The target is phosphonoacetate hydrolase.

Target sequence: MEVKDSNGNLLNDGDSVTVIKDLKVRGSSGVIKRGTMVRNIRLTDFEGEVEGKVEKTMMVLKTEFLKKA

Starting antibody Fv, numbered sequentially along each chain: VH: EVQLVQSGAEVKKPGASVKVSCKASGYTFIDSPIHWVRQAPGQGLEWIGGIRLVLGKAKYRQKFQGRVTMTADTSTSTVYMELSSLRSEDTAVYYCARLPIDGDDDAYIYVLDVWGQGTLVTVSS VL: DVQVTQSPSSLSASVGDRVTITCRSSQSDDDDDDFKFLSWYLHKPGKAPQLLIYEVSNRESGVPDRFSGSGSGTDFTLTISSLQPEDFATYYCMQMERFIATFGQGTKVEIK

Co-folded model of the target and the binder:
């Protein structure tokens, strides 16, 4: 299984990504702003998402909205 | 308004199987994974596994691998957990619980916000 | 294989007491402990578990403000600032990562 960013680039554990649009967060009126850096991501068993820490909050992020840094 | 309603209590013999149902309402069924957790008498909560409904893909705790199967029927908004080769130590209350995801969300978190009422499964000779 | 240990396993307290429960996960050897989603649950006999705190410190809707959570890394706490009669229950922390959940063994809070 290959996990790819929005441009088709391969993602791996430990990579850094940037958010390519404002992301709507479940149950929140706030968003993750475009351009936010998420360092040291972790892959899951689902190719469309990764786990990462945004500021101090753990999030699951959809890879279609991420660009490999 | 969000509810998970489980099937009724079961009494089984060792070696049999049990299939517990969990019917969802009040939200978009396919978007949110369902996890299963049990509590044996005098014990704490124990995670069994969870299923991502979009893919029909389940993940199980290693000790249950090979004995547990989680499935879903989107036409009835119902998730099932089947546990086979039952032993007396499988006597427990079994809960389903929702990992909430809205289909419009671009990001989310792992949490279990809504739980079913529990299903007692008793395994006795 | 992740293990989660709560402390204490049980406690006796009076209404009005401040109660603190800790949750510790087993050490990861590659500094990836930042990938844990940590939540707290209340469980009473004959009832379904109830979500109290998610993402370490966020109170679920409808949960009284006497409940608070804190911590980071491998160490987390749930605090009840002034125990009420309805708070006598068993409390569980849960860590989830890569879709796998692990519960602590529970902390039973009993009336003194």
């Amino acid at each position: 299984m290959e996990v790819k960013d929005s441009n088709g680039n391969l993602l791996n554990d430990g990579d850094s990504v940037t958010v390519i649009k404002d992301l709507k967060v479940r149950g929140s009126s706030g968003v993750i702003k475009r351009g936010t850096m998420v360092r040291n991501i972790r892959l899951t068993d689902f190719e469309g998402e990764v786990e990462g820490k945004v500021e101090k909050t753990m999030m699951v992020l959809k890879t279609e909205f991420l660009k490999k840094a | 308004e969000v509810q998970l309603v489980q099937s009724g209590a079961e009494v089984k013999k060792p070696g049999a199987s049990v299939k517990v149902s969990c019917k969802a309402s009040g939200y978009t069924f396919i978007d949110s994974p369902i996890h299963w957790v049990r509590q044996a008498p005098g014990q704490g909560l124990e995670w069994i596994g969870g299923i991502r409904l979009v893919l029909g893909k389940a993940k199980y705790r290693q000790k249950f691998q090979g004995r547990v199967t989680m499935t879903a029927d989107t036409s009835t908004s119902t998730v099932y957990m089947e546990l086979s080769s039952l032993r007396s130590e499988d006597t427990a209350v079994y809960y389903c619980a929702r990992l909430p995801i809205d289909g419009d969300d671009d990001a989310y978190i792992y949490v279990l916000d809504v739980w079913g009422q529990g299903t007692l499964v008793t395994v006795s000779s | 294989d992740v293990q989660v240990t709560q402390s204490p396993s049980s406690l006796s307290a009076s209404v009005g007491d401040r109660v603190t429960i800790t949750c510790r996960s087993s050490q990861s050897d590659d500094d990836d402990d930042d990938f844990k989603f940590l939540s707290w649950y209340l469980h009473k006999p004959g009832k379904a578990p109830q979500l109290l705190i998610y993402e370490v410190s966020n109170r679920e809707s409808g949960v009284p403000d006497r409940f608070s959570g804190s911590g980071s890394g491998t160490d987390f706490t749930l605090t009840i600032s002034s125990l009420q009669p309805e708070d006598f229950a068993t409390y569980y922390c849960m860590q989830m990562e890569r879709f796998i959940a692990t519960f602590g063994q529970g902390t039973k809070v009993e009336i003194k």

All structures here are predictions, and every binding outcome is computed from them rather than measured.

The first trial makes the heavy-chain mutation D106G, and predicted binding is improved. In CDR-H3, Asp106 forms a salt bridge with target Lys21, lies against Leu23, Lys24 and Phe65, and hydrogen-bonds to the Lys24 backbone. Glycine gives these up for a main-chain hydrogen bond with target Lys62. Its flexibility may let the loop settle in a way that outweighs the lost contacts, and the mutation is carried forward.

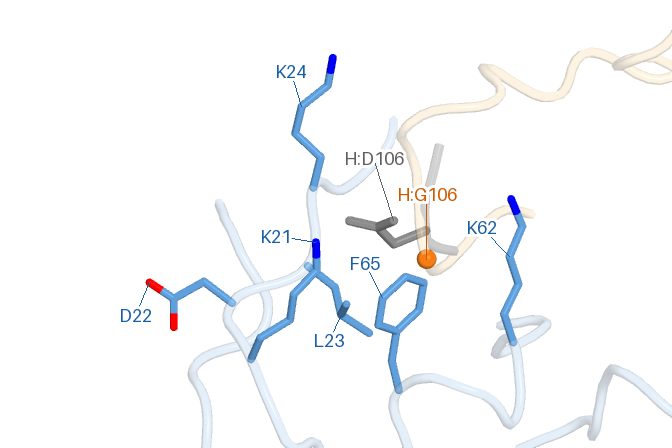
Heavy-chain D106G, with the old side chain in gray, the new residue in orange and target residues, including Lys21, Lys24 and Lys62, in blue. Here and below, any dashes link polar atoms that lie close in one sampled model; some don't hold up in repeat predictions, and the text doesn't count them.

With heavy-chain P100S, the modelled interface deteriorates relative to the best design so far. Pro100 in CDR-H3 only grazes target Arg26, whereas serine hydrogen-bonds to it. Salt bridges also appear elsewhere, but light-chain Phe35 and Phe37 lose some of their packing. Proline may matter more for holding the loop's shape than for any direct contact, and it stays.

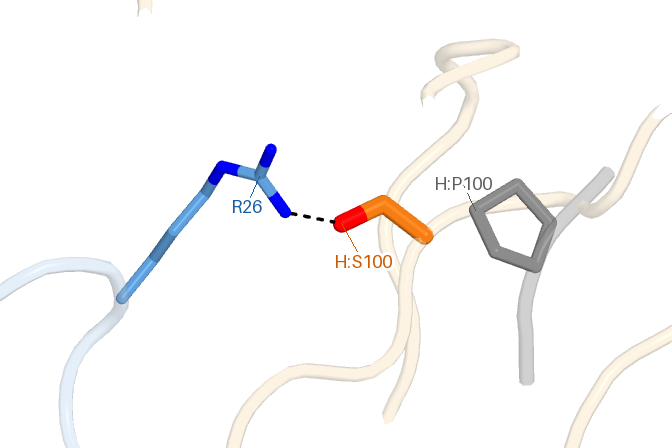
Heavy-chain P100S beside target Arg26.

Heavy-chain L55Y comes next, and predicted affinity rises. The CDR-H2 leucine touches only target Phe46, while tyrosine extends along Phe46, Glu47, Gly48 and Glu49. Nearby, heavy-chain Lys57 gains a hydrogen bond to the backbone of target Asp45. A broad ring with a polar tip seems well suited to this partly aromatic, partly acidic stretch, and Tyr55 is retained.

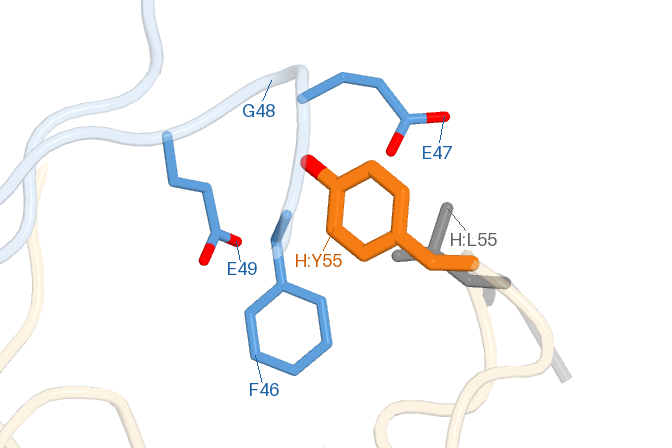
Heavy-chain L55Y with target Phe46, Glu47, Gly48 and Glu49.

When heavy-chain G106N is paired with light-chain Y54R, predicted binding is reduced. Asparagine loses glycine's main-chain bond to target Lys62 and makes only glancing contacts. The light-chain framework tyrosine brushes target Arg26 and Gly27, while its replacement finds no consistent partner. The result fits a preference for glycine in the loop, although either mutation could be responsible, and neither is kept.

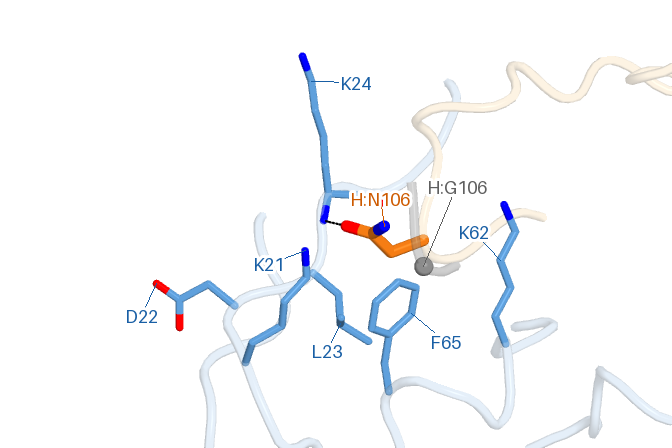
Heavy-chain G106N near target Leu23, Lys24 and Lys62.

Light-chain F35K leaves predicted binding essentially unchanged. Phe35 in CDR-L1 rests against target Asn40, Ile41, Arg42, Glu51 and Met58. Lysine preserves the Met58 contact and a hydrogen bond from its own backbone to Arg42, and adds one to the Asn40 backbone. That polar contact may offset the lost ring packing, and the best design so far keeps phenylalanine.

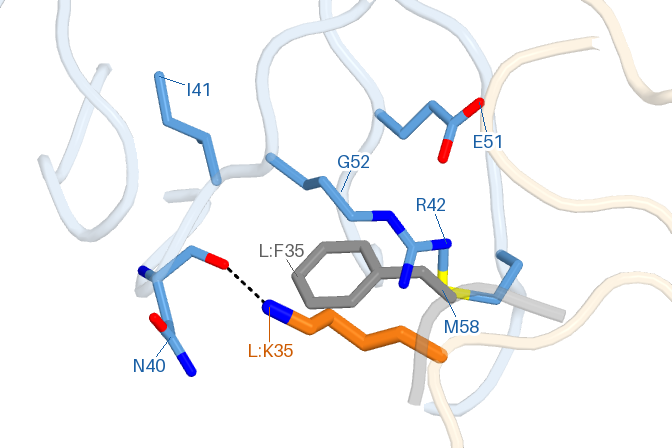
Light-chain F35K among target Asn40, Arg42 and Met58.

The combination of heavy-chain A107L and light-chain F35Q is expected to hurt binding. Ala107 in CDR-H3 sits lightly against a largely hydrophobic target patch, where leucine presses on Leu23, Lys24, Val25, Ile32, Met59 and Leu61. Glutamine trades the packing of Phe35 for the same contacts as the tolerated lysine. Suspicion therefore falls on the bulk of leucine, though the trial does not isolate it, and both are set aside.

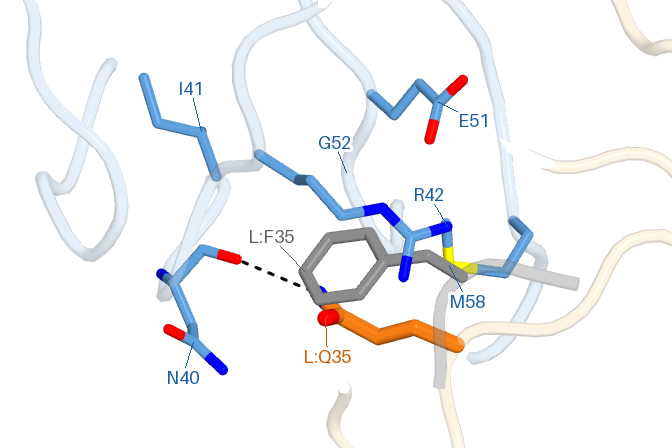
Light-chain F35Q with target Asn40, Arg42 and Met58.

Heavy-chain D104Y and D105W are introduced together, and predicted affinity falls. Position 104 has no stable contact with either side chain. At 105, tryptophan lies against target Arg26 where aspartate meets Lys24, and the bond from its backbone to Lys62 survives. Heavy-chain Tyr55 and light-chain Glu97 also lose some packing. Replacing two acids with large rings may disturb CDR-H3 or lessen its attraction to this basic region, and the aspartates remain.

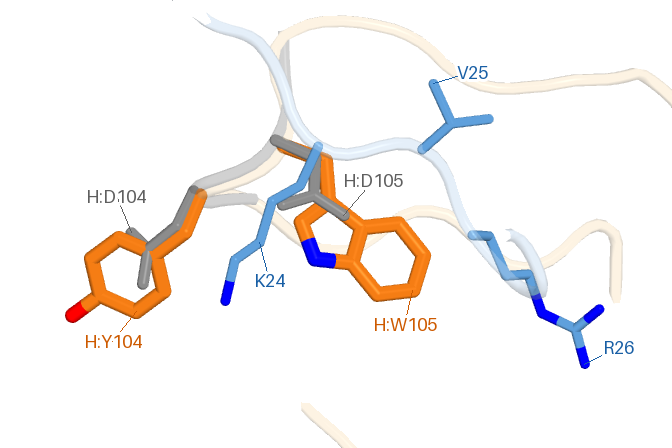
Heavy-chain D104Y and D105W with target Lys24, Val25 and Arg26.

After light-chain F37L, the modelled interface is about as good as before. The CDR-L1 phenylalanine spans target Met58, Met59 and Val60, whereas the smaller leucine reaches only Met58. Light-chain Phe35 also loses contacts, while heavy-chain Lys59 gains one with target Phe46. The contacts do not explain why the losses cost so little. The mutation is not adopted.

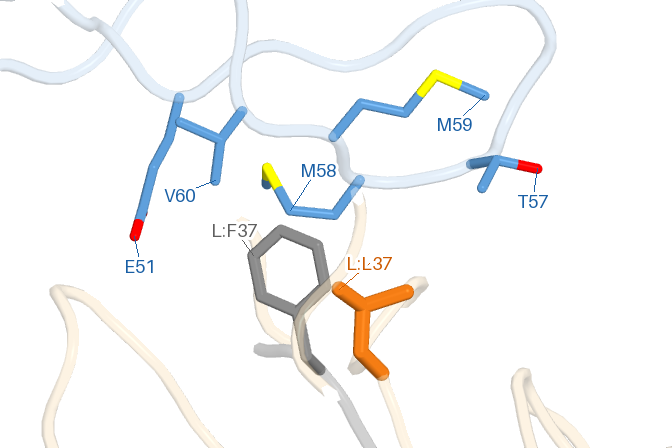
Light-chain F37L alongside target Met58, Met59 and Val60.

Light-chain D34E makes no appreciable difference to predicted affinity. Asp34 in CDR-L1 forms a salt bridge with target Lys53, while the longer glutamate only skims Lys53 and Met58. This ion pair probably contributes little, as is common where water competes for the charges. Aspartate stays in place.

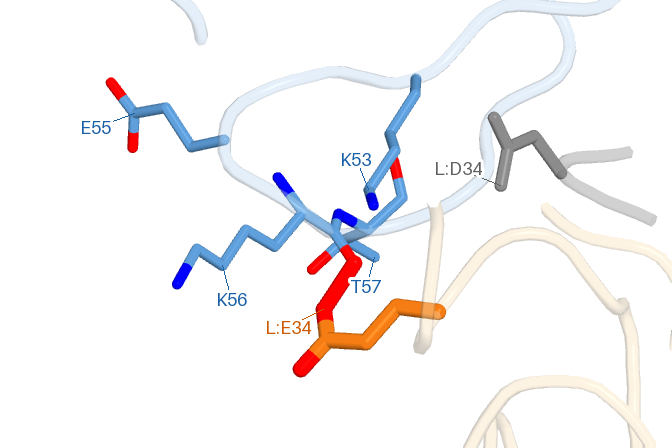
Light-chain D34E near target Lys53 and Thr57, with the old binder laid onto the new pose.

The next trial joins heavy-chain R52Y with light-chain F35M, and the modelled interface improves. Arg52 in CDR-H2 lies against target Phe46 and forms a salt bridge with Glu49. Tyrosine keeps the Phe46 contact and meets Glu49 through both packing and a hydrogen bond. Methionine covers less of the target than Phe35 but still holds Arg42 and Met58. Elsewhere, heavy-chain Lys59 and Ala107 gain packing against target Phe46 and Leu23, respectively. A second tyrosine beside Phe46 plausibly helps, but neither mutation is tested alone, and both enter the best design so far.

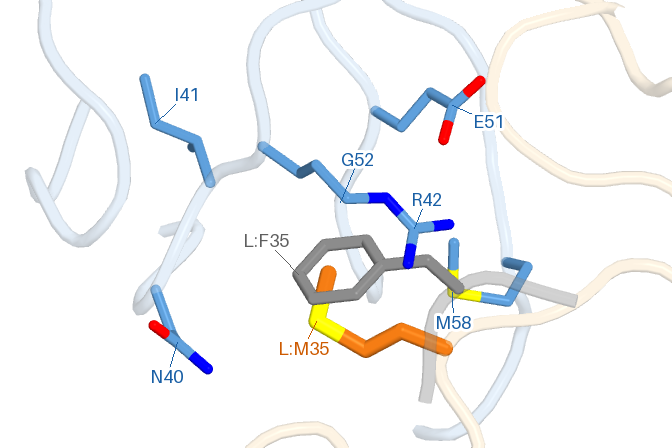
Light-chain F35M beside target Arg42, Glu51 and Met58.

With heavy-chain Y110R, predicted affinity falls. Tyr110 in CDR-H3 hydrogen-bonds to target Glu51 and rests against it and Val60. Arginine keeps the Val60 contact and forms salt bridges with Glu49 and Glu51, but heavy-chain Tyr55 and Tyr108 both lose their packing against Glu49. The added charge pairing apparently fails to repay the disturbance to these rings, and tyrosine is retained.

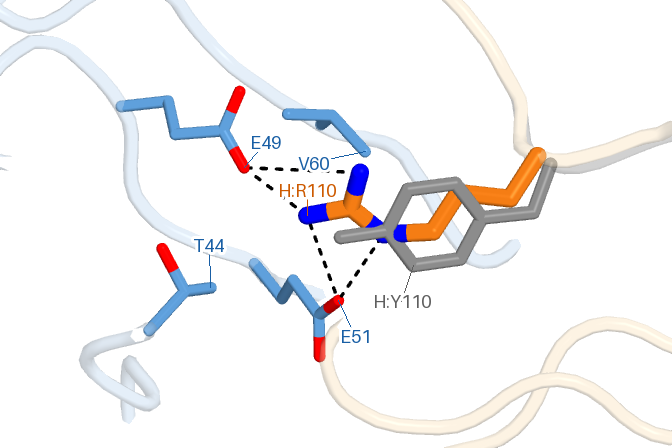
Heavy-chain Y110R with target Glu49, Glu51 and Val60.

Light-chain M35D is tried next, and predicted binding holds roughly steady. Aspartate gives up methionine's contacts with target Arg42, stays against Met58 and forms a salt bridge with Lys53. With a basic partner within reach, an acid seems able to exchange one interaction for another of similar value. Methionine is kept.

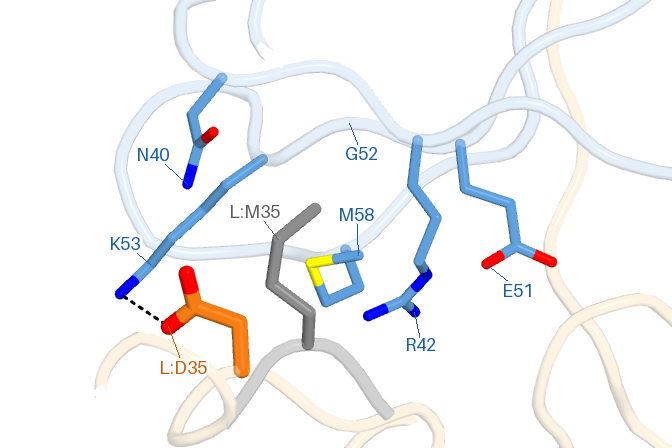
Light-chain M35D among target Arg42, Lys53 and Met58.

Heavy-chain Y110F is expected neither to help nor to hurt. Removing the hydroxyl ends the hydrogen bond to target Glu51, and the ring no longer makes a consistent target contact. Meanwhile, heavy-chain Tyr55 takes over from Tyr52 in hydrogen-bonding to target Glu49. Taken with Y110R, this suggests that a neutral ring at position 110 matters more than its direct bonds, perhaps by supporting its neighbours. The design keeps Tyr110.

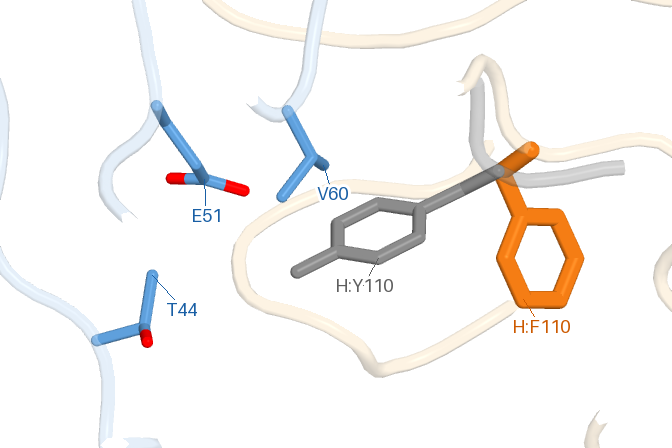
Heavy-chain Y110F near target Thr44, Glu51 and Val60.

On making heavy-chain Y108R, the modelled interface deteriorates sharply. Tyr108 in CDR-H3 hydrogen-bonds to target Glu49, lies against Glu49 and Val60, and pairs its backbone with that of Val60. Arginine preserves the Val60 contacts but, despite its opposite charge, does not engage Glu49. Heavy-chain Tyr55, Gly103 and Asp105 lose contacts too, and new ones elsewhere do not compensate. The tyrosine appears to anchor the loop, and it remains.

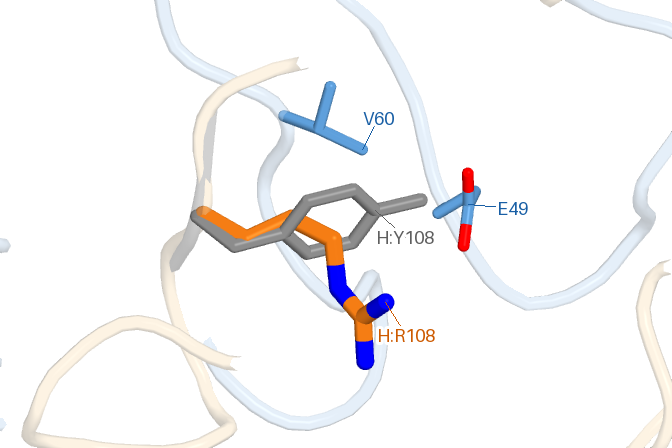
Heavy-chain Y108R beside target Glu49 and Val60.

Light-chain M35R leaves predicted affinity about where it is. Arginine retains methionine's contacts with target Arg42 and Met58 and adds a hydrogen bond to the Asn40 backbone. It also brings positive charge close to Arg42, a cost perhaps balanced by that bond and a new salt bridge between light-chain Asp30 and target Arg42. The mutation is not carried forward.

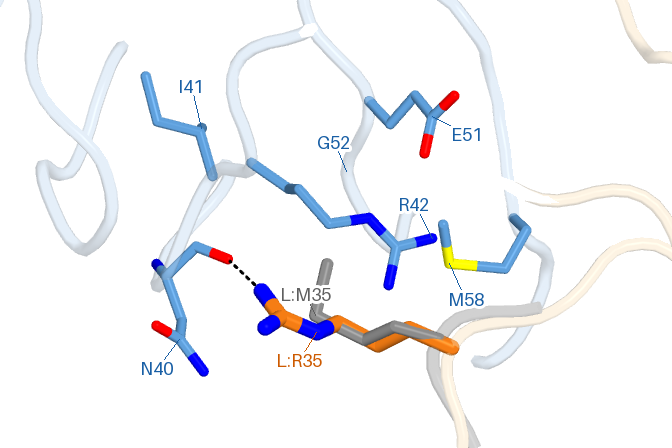
Light-chain M35R with target Asn40, Arg42 and Met58.

For heavy-chain K59R, predicted binding is effectively unchanged. Lys59 in CDR-H2 forms a salt bridge with target Asp45 and touches Phe46, while arginine keeps the bridge and shifts its packing to Asp45. Either basic side chain seems to satisfy this acidic partner, and lysine stays.

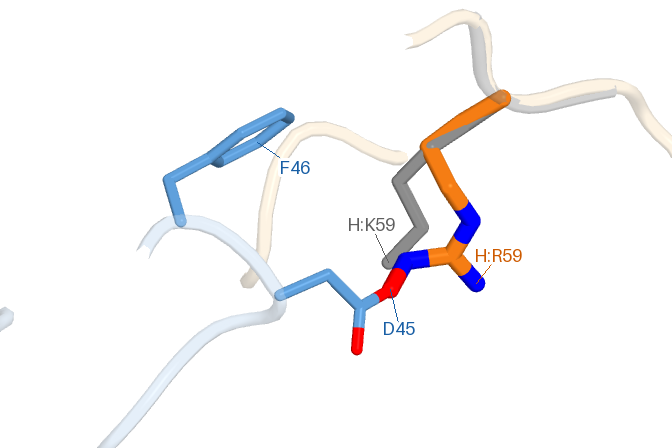
Heavy-chain K59R next to target Asp45 and Phe46.

Heavy-chain G106A and A107L are made together, and predicted affinity falls steeply. Alanine at 106 touches target Lys62 but lacks glycine's main-chain bond to it. Leucine at 107 extends the contact from target Leu23 alone to Met59 and Leu61 as well. Their effects cannot be separated, but every trial that enlarges Gly106 or Ala107 fares worse, suggesting that this turn needs small residues. Neither mutation is kept.

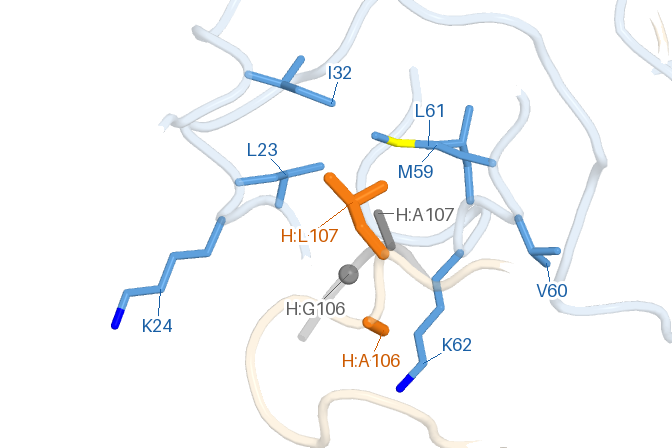
Heavy-chain G106A and A107L with target Leu23, Met59, Leu61 and Lys62.

The best design overall carries heavy-chain R52Y, L55Y and D106G with light-chain F35M. Its interface is confidently modelled, and its predicted binding is greatly improved over the start.

Final sequence: VH: EVQLVQSGAEVKKPGASVKVSCKASGYTFIDSPIHWVRQAPGQGLEWIGGIYLVYGKAKYRQKFQGRVTMTADTSTSTVYMELSSLRSEDTAVYYCARLPIDGDDGAYIYVLDVWGQGTLVTVSS VL: DVQVTQSPSSLSASVGDRVTITCRSSQSDDDDDDMKFLSWYLHKPGKAPQLLIYEVSNRESGVPDRFSGSGSGTDFTLTISSLQPEDFATYYCMQMERFIATFGQGTKVEIK

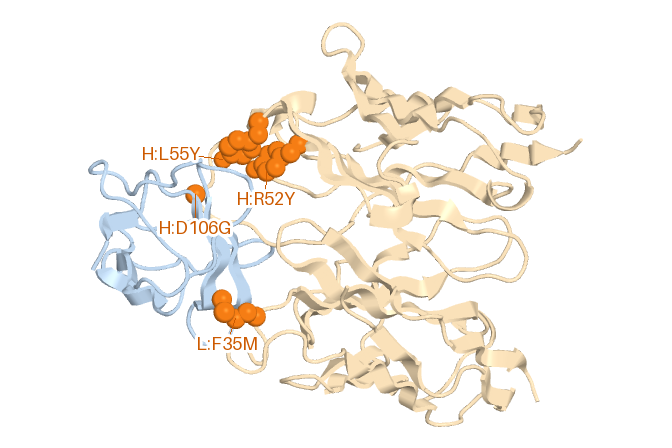
The whole final complex, with the target in pale blue, the binder in pale orange and side chains that differ from the start as orange spheres.

Against this target, the predictions favor tyrosines around its Phe46, Glu49 and Val60, where a ring can pack and a hydroxyl can hydrogen-bond. Heavy-chain Tyr108 appears central, Tyr55 is preferred to leucine, and Tyr52 belongs to a favorable pair of mutations, while position 110 accepts tyrosine or phenylalanine. Arginine at heavy-chain 108 or 110 is disfavored despite the acidic surface nearby. Elsewhere in CDR-H3, the models favor glycine at 106, bonded through its main chain to target Lys62, and proline over serine at 100. Paired mutations also argue, less directly, for a small residue at 107 and against large aromatics in place of Asp104 and Asp105.

The surrounding positions are more forgiving in the models. Heavy-chain 59 can meet target Asp45 with lysine or arginine, light-chain 34 takes either acid, and light-chain 37 takes phenylalanine or leucine. Light-chain 35 tolerates hydrophobic, basic and acidic side chains, all of which keep contact with target Met58. Extra salt bridges or extra bulk do not by themselves raise predicted affinity, and are best avoided where they disturb the tyrosine cluster or the compact turn of CDR-H3.